User: The target is an N-acetyltransferase domain-containing protein from unclassified Eubacteriales.

Target sequence: MRHEHIIKGDNILLRPLNENDLETLMNWRNKDKIREWFLNNRVITKEEQIVWFERYISNNDDMMFIIEDTTLNLPIGVVALYNIDNTRNIAEFGRLMIGEEIARGKSIGYKASKLICHFAFSTLNMNEVYLSVLANNTPAINIYEKVGFKGTCNYIINDKDLIMMNIVR

Starting minibinder sequence: MKIAPFIILIKARDFGTEKVIIKEEDGGYYFEINTKKPEELKAEIEKLAKSDKDINVEIKEKGKEILFLFIKPK

The two are predicted to dock like this:
């Protein structure tokens, strides 16, 4: 959805995804190392990205943020809250991508995850945030556990073994 | 409100599910759910299905611990 939330953190900020970010988002998502984390892991065309964005701005339960490095003044990644359910007060955390190699080793995944959980709890009044992660992605699981996520159940989709994790307010 | 794999996984978690297998089929989703509380989970899924007028839901039980769930658009 179109939104105007800006979330400031330690050497990063999270800002709304806008039309001007679509080429950068497409280029990040089409990198081989990044595509393998998505259920739809094929190369995305410019036309498909535009169609996706039109649906995104019309959707009221999906918030995407660009991660900016405030020391470099550079977009470095993306993160989302989606499947936002105001009846159950739950949301899904995901679409975390660090698209710029220069941003690696700066704890961006930890910082962004922590900021998004705080935003979900304090601003959106969520009681619980969920994520899914590949069962073999030990580095990501360790980051999420450090944030306060706990494993809940395992599942398989499209021959990929996943763990659902949650954090509660 | 649409029923999606995420909502089914949350309900399954609440009822002691150890493993879920999900496949995308015929514009919908097939689930094989290994759960310690299959009757309670089935009742919850049926309740969700009644609240969503845009889907068809079929649930089959196998033994005492397995639900087969198929969800597709009407």
């Amino acid at each position: 959805m179109r939104h105007e939330h800006i979330i400031k953190g330690d050497n990063i900020l999270l800002r709304p995804l806008n039309e001007n970010d679509l080429e950068t988002l497409m280029n990040w998502r089409n990198k081989d190392k990044i595509r393998e984390w998505f259920l739809n892991n094929r190369v995305i065309t410019k036309e498909e990205q535009i169609v996706w964005f039109e649906r995104y701005i019309s959707n009221n339960d999906d918030m995407m943020f660009i991660i900016e490095d405030t020391t470099l003044n550079l977009p470095i990644g993306v993160v989302a809250l989606y499947n936002i359910d105001n009846t159950r007060n739950i949301a899904e955390f995901g679409r975390l991508m660090i698209g710029e190699e220069i941003a690696r080793g700066k704890s961006i995944g930890y910082k962004a995850s922590k900021l998004i959980c705080h935003f979900a709890f304090s601003t959106l009044n969520m009681n619980e945030v969920y994520l899914s992660v590949l069962a073999n992605n030990t580095p990501a699981i360790n980051i999420y556990e450090k944030v306060g996520f706990k494993g809940t159940c395992n599942y398989i989709i499209n021959d990929k073994d996943l763990i659902m994790m949650n954090i509660v307010r | 409100m649409k029923i999606a794999p995420f909502i089914i996984l949350i309900k399954a978690r609440d009822f002691g599910t150890e493993k879920v297998i999900i496949k995308e089929e015929d514009g919908g989703y097939y689930f094989e759910i290994n759960t310690k509380k299959p009757e309670e989970l089935k009742a919850e899924i049926e309740k969700l299905a009644k609240s969503d007028k845009d889907i068809n839901v079929e649930i089959k039980e196998k033994g005492k611990e397995i639900l087969f769930l198929f969800i597709k658009p009407k």

Reply: All structures and effects discussed here are computational predictions, assessed at the binding interface rather than measured.

User: The first mutant is Glu18Ala/Val20Ala, in the binder's first strand. Glu18 grazes the target's Asn154, and Val20 makes backbone hydrogen bonds with the target's Asn154 and Ile156. What is the expected outcome relative to the start?

Reply: Predicted binding is comparable, so the start remains the running best. Ala20 keeps those bonds, and Ala18 forms a backbone bond with Asn154. This is strand pairing through the main chain, which probably explains why smaller side chains suffice.

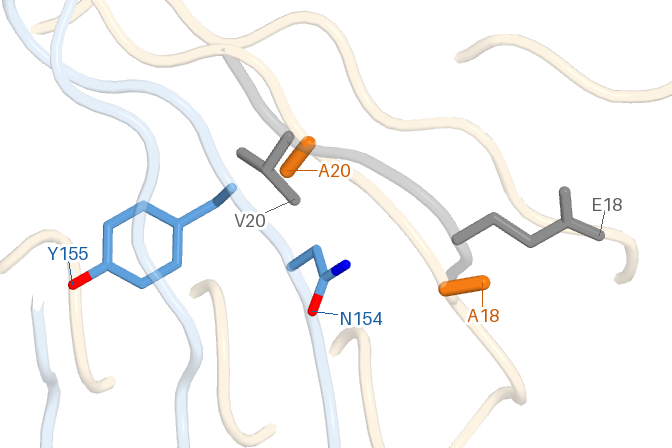
Glu18Ala/Val20Ala beside the target's Asn154 and Tyr155, with old side chains gray, new ones orange and target residues blue. Only one of the repeated predictions is pictured each time, with dashes for its possible hydrogen bonds; the description keeps to bonds found in a majority of the models.

User: What's the likely effect of Leu9Ala/Ile21Leu? Leu9, in the binder's first helix, rests against the target's Tyr155 and Met164, while Ile21, in the first strand, rests on the target's Ile156.

Reply: A predicted loss in binding, so both edits are dropped. The mutant has no reliable pose from which to read contacts. Alanine may be too short to cover that hydrophobic patch, though the two edits aren't separated.

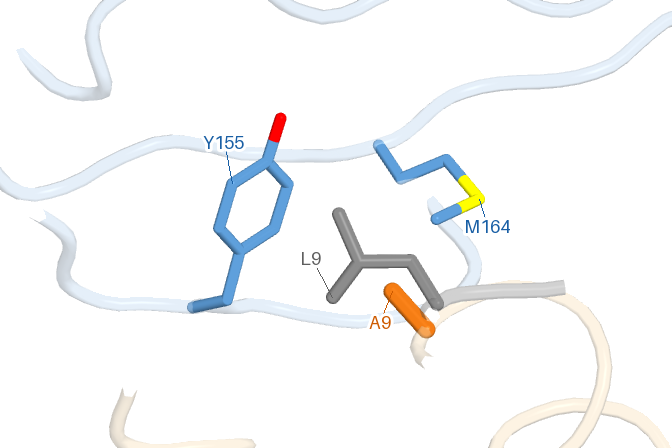
Leu9Ala with the target's Tyr155 and Met164.

User: Is binding better after Arg13His/Ile21Tyr/Ile22Leu? On the target, helix residue Arg13 forms a salt bridge with Glu128 and touches Thr152. Ile21 contacts Ile156, and Ile22 lies against Tyr155 and Ile157 while bonding to Ile156's backbone.

Reply: Not better; it is modelled as about the same, and nothing is kept. His13 gives up the salt bridge but still touches Thr152 and hydrogen-bonds to its backbone, perhaps compensating. Tyr21 and Leu22 preserve their predecessors' contacts, suggesting that other large hydrophobic groups can serve there.

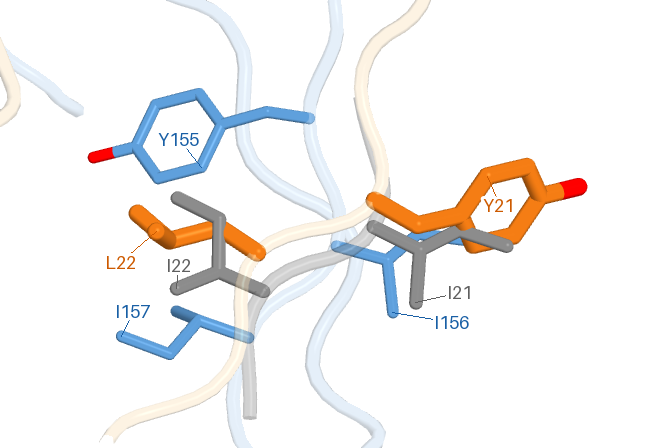
Ile21Tyr/Ile22Leu with the target's Tyr155, Ile156 and Ile157.

User: How should Thr17Lys/Val20Gln/Ile22Thr compare with the running best? Loop residue Thr17 brushes the target's Cys153, Val20 pairs with the target's strand, and Ile22 both pairs with it and covers its Tyr155 and Ile157.

Reply: Predicted binding is greatly impaired, and the mutant is discarded. It cannot be placed on the target with confidence. Making the pairing strand more polar, particularly at position 22, could cost hydrophobic packing, but any of the three edits may contribute.

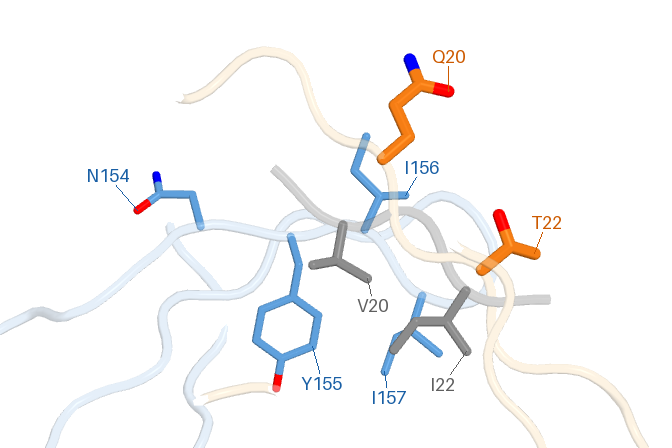
Val20Gln/Ile22Thr beside the target's Asn154, Tyr155, Ile156 and Ile157.

User: What is Ile10Val/Leu69Asp likely to do? Helix residue Ile10 sits against the target's Tyr130; Leu69, in the binder's fourth strand, has no stable contact with the target.

Reply: Likely no real change in predicted binding, so the start stands. Val10 only skims the target's Met164, and Asp69 stays out of contact. The binder's Arg13 loses its bridge to Glu128, while its Ile3 reaches the target's Ile90, Phe6 reaches Met164 and Asp52 pairs with Arg88. These shifts may cancel out.

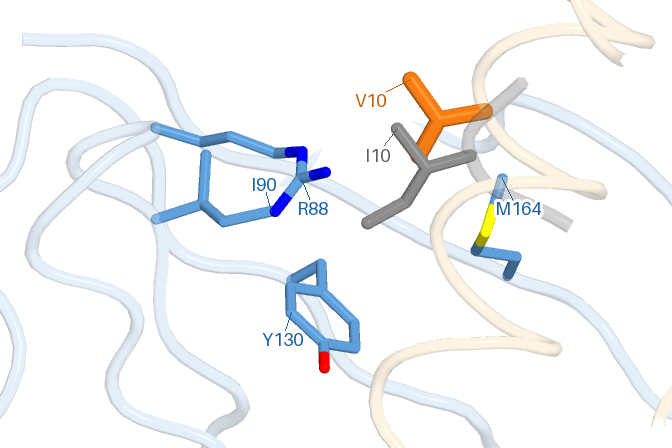
Ile10Val with the target's Arg88, Ile90, Tyr130 and Met164.

User: Does Phe6Tyr improve binding? Phe6, in the first helix, lies against the target's Glu92 and Tyr130.

Reply: Yes, binding is predicted to improve, and this becomes the running best. Tyr6 packs against the target's Ile90 and Tyr130. The added hydroxyl may suit this partly polar surface while the ring preserves packing, although no new hydrogen bond appears to confirm that.

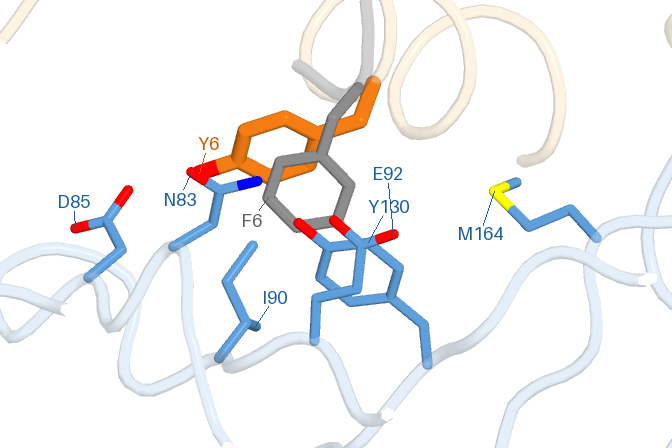
Phe6Tyr among the target's Asn83, Asp85, Ile90, Glu92, Tyr130 and Met164.

User: What outcome is expected for Ile10Lys/Asp52Glu? In the running best, Ile10 only grazes the target's Ile90, and loop residue Asp52 makes no lasting target contact.

Reply: Predicted binding improves, and both edits are carried forward. Lys10 forms a salt bridge with the target's Glu128, and Glu52 forms one with its Arg88. The binder's Tyr6 also gains a hydrogen bond to the target's Asn166. Long side chains reaching opposite charges plausibly explain the gain, though neither edit can be credited alone.

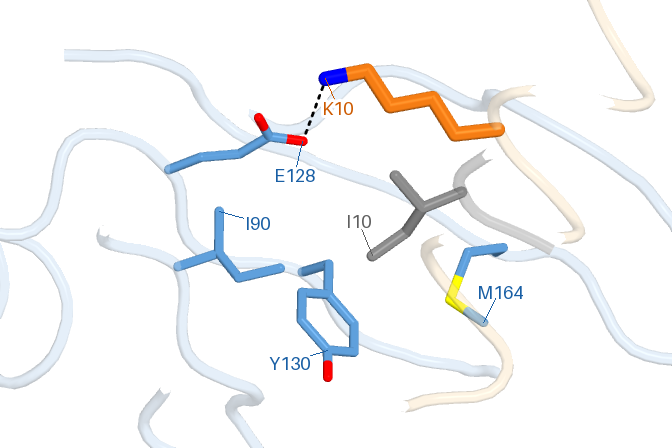
Ile10Lys with the target's Ile90, Glu128, Tyr130 and Met164.

User: What's the likely effect of Tyr6Arg/Val20Ser? Tyr6 now nestles among the target's Ile90, Glu128, Tyr130 and Met164, hydrogen-bonding to Glu128 and Asn166. Val20 bonds to the backbone of the target's Ile156.

Reply: A large predicted loss, so neither edit stays. Arg6 still touches Ile90, Tyr130 and Met164 and bridges to Glu128, but lacks the Asn166 bond. Ser20 pairs with Asn154 and Ile156. The binder's Lys19 also gains a salt bridge to the target's Asp161, and Glu24 a hydrogen bond to its Asn158. These additions evidently don't compensate: arginine may fill the site less well than a ring, or serine may weaken the strand.

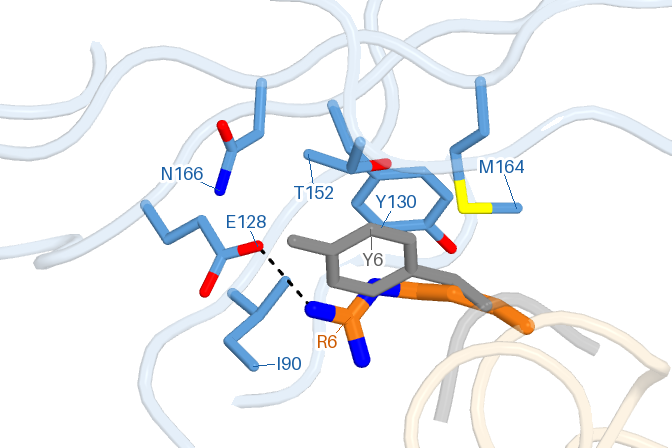
Tyr6Arg among the target's Ile90, Glu128, Tyr130, Thr152, Met164 and Asn166.

User: Is binding better with Lys2Arg? Lys2, just before the first helix, has no consistent target contact.

Reply: No, the prediction is essentially unchanged, and lysine stays. Arg2 brushes the target's Asp61 and Asn83, and the binder's Met1 settles against the target's Thr87. These peripheral contacts seem to add little.

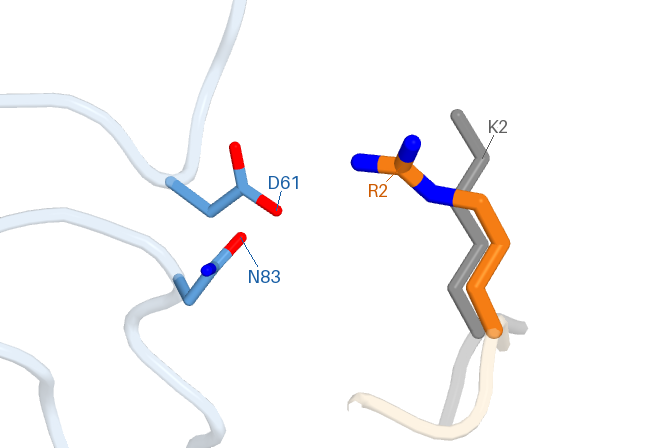
Lys2Arg near the target's Asp61 and Asn83.

User: How should Val20Ile fare against the running best? Val20 contributes its backbone bond to the target's Ile156.

Reply: It is predicted to bind comparably and isn't adopted. Ile20 keeps the bond and adds contact with the target's Tyr155, but the extra carbon brings no apparent benefit.

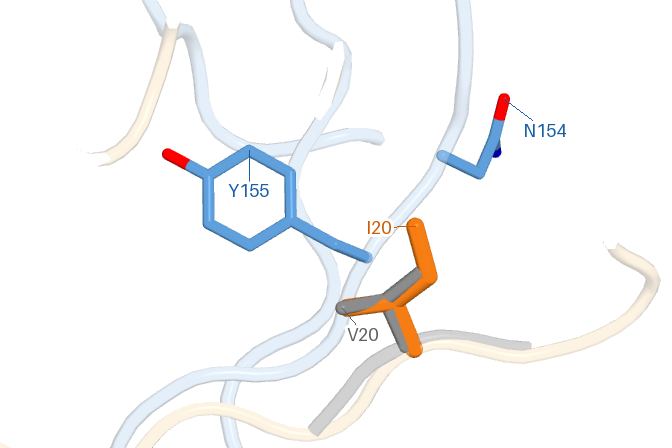
Val20Ile beside the target's Asn154 and Tyr155.

User: What would Leu9Phe/Val20Thr/Ile21Thr likely do? Leu9 leans on the target's Tyr155, Val20 pairs with its Ile156, and Ile21 lightly touches that same isoleucine.

Reply: No real change is predicted, so the running best holds. Phe9 contacts both Tyr155 and Met164, Thr20 keeps the pairing, and Thr21 still skims Ile156. Phenylalanine presumably maintains the hydrophobic cover, while threonine, branched like valine and isoleucine, suits a strand.

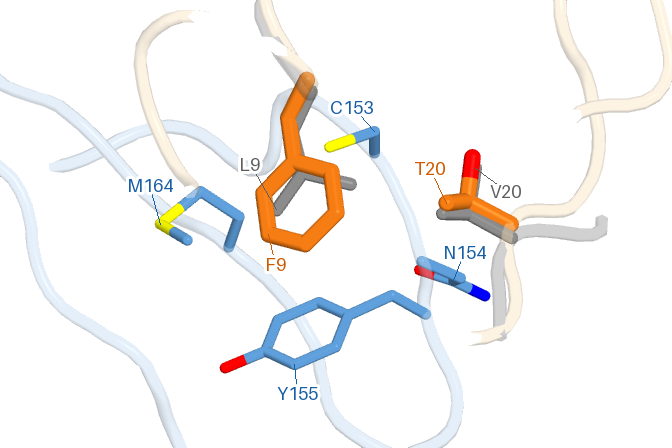
Leu9Phe/Val20Thr with the target's Cys153, Asn154, Tyr155 and Met164.

User: Does Ile21Thr alone give better binding? Ile21 has just that light contact with the target's Ile156.

Reply: Not better; predicted binding is about level, and the edit is left out. Thr21 rests against Ile156. With tyrosine also tolerated in an earlier mutant, this position appears undemanding.

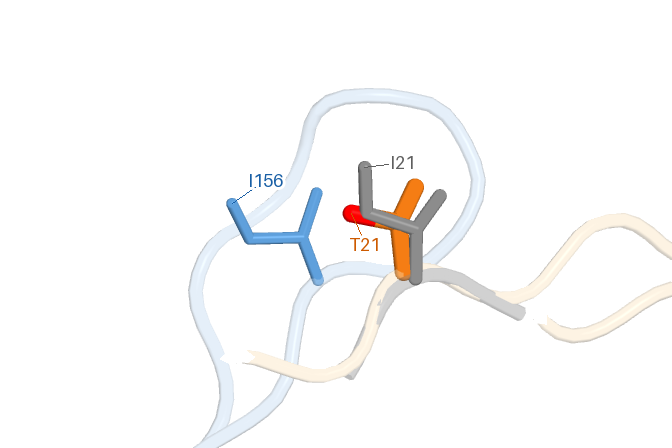
Ile21Thr next to the target's Ile156.

User: What is expected of Ile3Leu/Ala4Met, at the start of the first helix? Ile3 grazes the target's Arg88, and Ala4 grazes its Tyr130.

Reply: Binding is predicted to improve, making this the running best. Leu3 lies against the target's Asp85, Arg88, Ile90 and Tyr130, whereas Met4 merely brushes Arg88. Leucine's shape may fit this patch better, and leucine generally favors helices more than isoleucine does. The contacts point toward position 3, but the edits aren't tested apart.

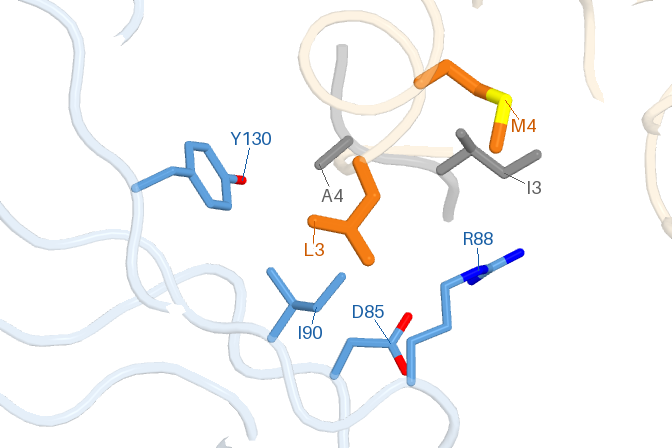
Ile3Leu/Ala4Met with the target's Asp85, Arg88, Ile90 and Tyr130.

User: What's the likely effect of Lys2Arg/Val20Ile on this design? Lys2 now forms a salt bridge with the target's Asp61 and touches its Asn83. Val20 still pairs with the target's Ile156.

Reply: A predicted loss in binding, so both are set aside. Arg2 keeps the bridge and hydrogen-bonds to Asn83; Ile20 keeps the pairing and contacts the target's Cys153 and Tyr155. The contacts don't explain the decline. Each edit was neutral on an earlier design, so the surrounding sequence may matter.

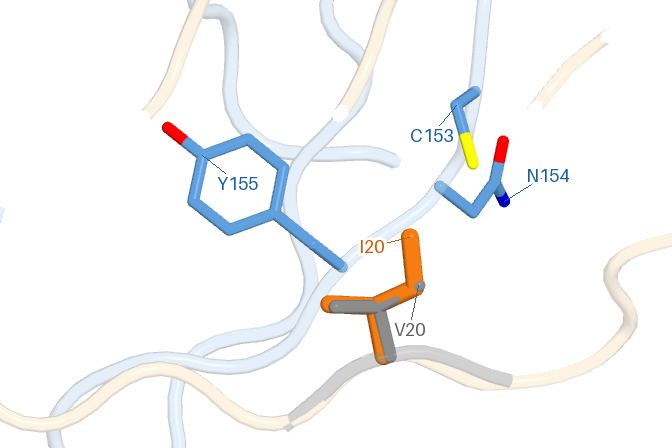
Val20Ile with the target's Cys153, Asn154 and Tyr155.

User: Is binding better after Arg13Gly/Glu24Asp/Ser51Ala? Arg13 now just rests on the target's Thr152, strand residue Glu24 skims its Ile157, and Ser51, in the second helix, has no regular target contact.

Reply: Better, yes, according to the prediction, and all three edits join the running best. Gly13 lightly touches the target's Thr152 and Cys153, while Asp24 and Ala51 make no steady contact. With the binder's Lys10 pairing with Glu128, Arg13 may have become dispensable, and alanine may steady the second helix. The contacts alone don't account for the gain.

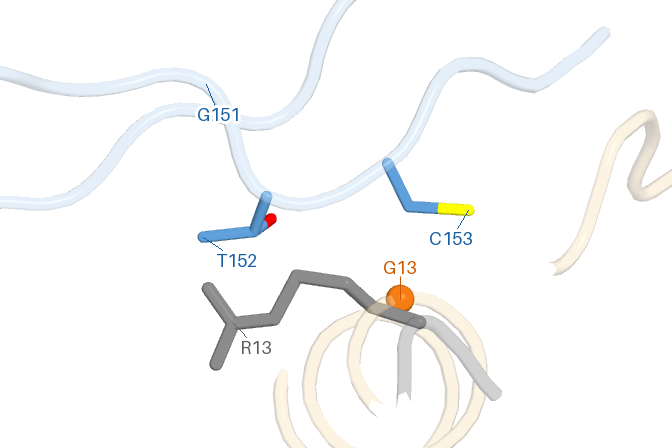
Arg13Gly beside the target's Gly151, Thr152 and Cys153.

User: How is Lys2Arg/Val20Ile/Leu48Ile expected to compare? Lys2 engages the target's Asp61 and Asn83, Val20 pairs with its Ile156, and Leu48, in the second helix, has no persistent target contact.

Reply: Predicted binding is impaired, and the edits aren't retained. Arg2 keeps only the Asp61 bridge, and Ile48 remains out of contact. Ile20 stays paired and meets the target's Cys153 and Tyr155. The binder's Ile21 gains packing against Ile156, but its Thr17 loses Cys153, hinting that the strand and preceding loop shift.

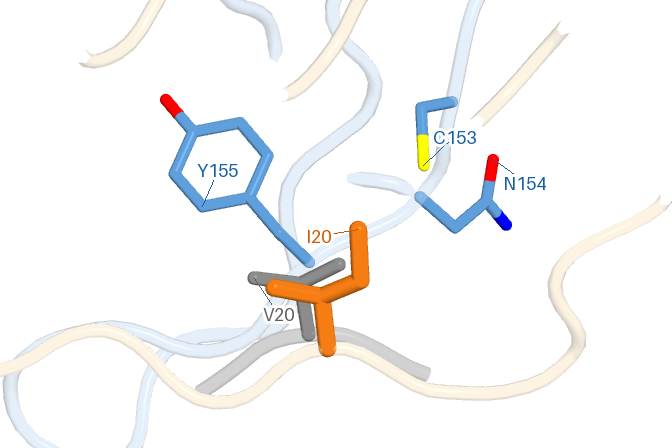
Val20Ile alongside the target's Cys153, Asn154 and Tyr155.

User: And the likely effect of just Lys2Arg/Val20Ile on the current running best? Lys2 and Val20 start from those same contacts.

Reply: A large predicted loss, so the running best is unchanged. Arg2 holds the target's Asp61 but not Asn83, and Ile20 stays paired and touches Tyr155. The binder's Tyr6 gains packing with the target's Glu128 but loses it with Asn166; Ile21 gains Ile156, and Thr17 again loses Cys153. The binder may sit less favorably, though this doesn't explain why the drop is larger than with Leu48Ile included.

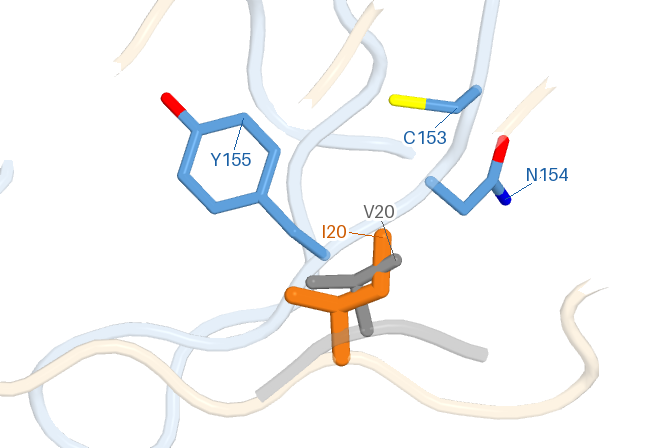
Val20Ile near the target's Cys153, Asn154 and Tyr155.

User: Is binding better with Val20Ile by itself on this design? Val20 makes its backbone bond with the target's Ile156.

Reply: No, it is predicted to be worse, and valine stays. Ile20 retains the bond and contacts the target's Tyr155. Again the binder's Tyr6 trades packing against Asn166 for Glu128, and Thr17 loses Cys153. Isoleucine alone therefore produces these shifts. Its extra bulk, tolerated earlier, may disturb the fit of this later design.

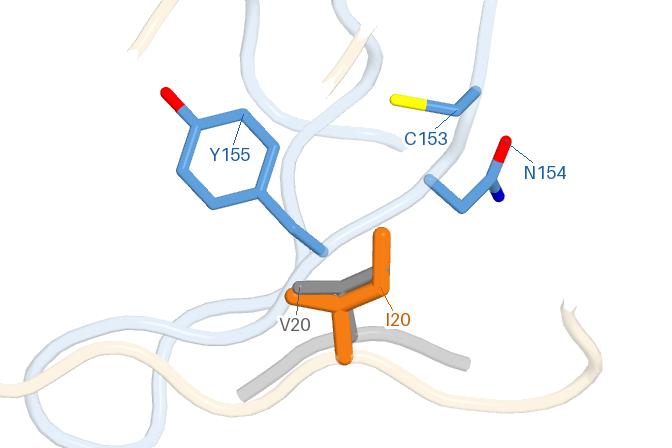
Val20Ile and the target's Cys153, Asn154 and Tyr155.

User: Which design is best overall?

Reply: The one carrying Ile3Leu/Ala4Met/Phe6Tyr/Ile10Lys/Arg13Gly/Glu24Asp/Ser51Ala/Asp52Glu. It is predicted to bind far better than the start, with a confidently modelled interface.

Final sequence: MKLMPYIILKKAGDFGTEKVIIKDEDGGYYFEINTKKPEELKAEIEKLAKAEKDINVEIKEKGKEILFLFIKPK

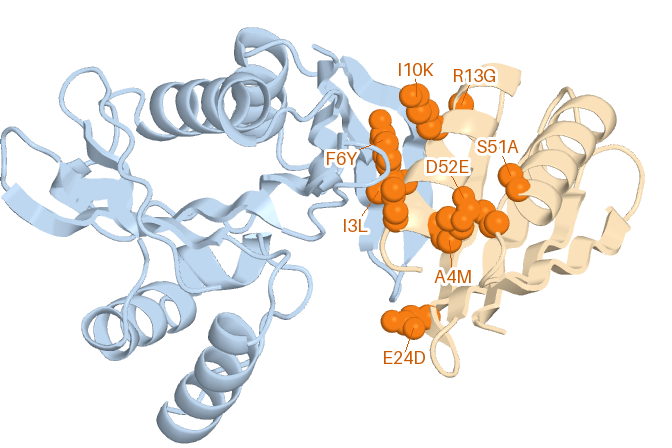
The final complex, with the target pale blue, the binder pale orange and side chains that differ from the start as orange spheres.

User: What does this target want from a binder?

Reply: The predictions favor a helix laid across the target's sheet and a strand paired with its edge. On the helix, tyrosine at binder position 6 packs among the target's Ile90, Tyr130, Met164 and Asn166 and hydrogen-bonds to Glu128 and Asn166. Leucine at 3 covers the target's Asp85, Arg88, Ile90 and Tyr130, with Ile7 also against Arg88. Position 9 suits a large hydrophobic residue facing the target's Tyr155 and Met164, whereas 13 needs no side chain in this design.

On the strand, binder positions 20 and 22 bond to the backbone of the target's Ile156. Valine suits 20, isoleucine or leucine at 22 covers Tyr155 and Ile157, and 21 is permissive. Around these contacts, the predictions favor complementary charges: the binder's Lys2, Lys10 and Glu52 opposite the target's Asp61, Glu128 and Arg88, respectively.

They argue against isoleucine at 20 in the final design, especially alongside arginine at 2. Arginine at 6, alanine at 9 and threonine at 22 also warrant caution, although each appears only in combination with other edits.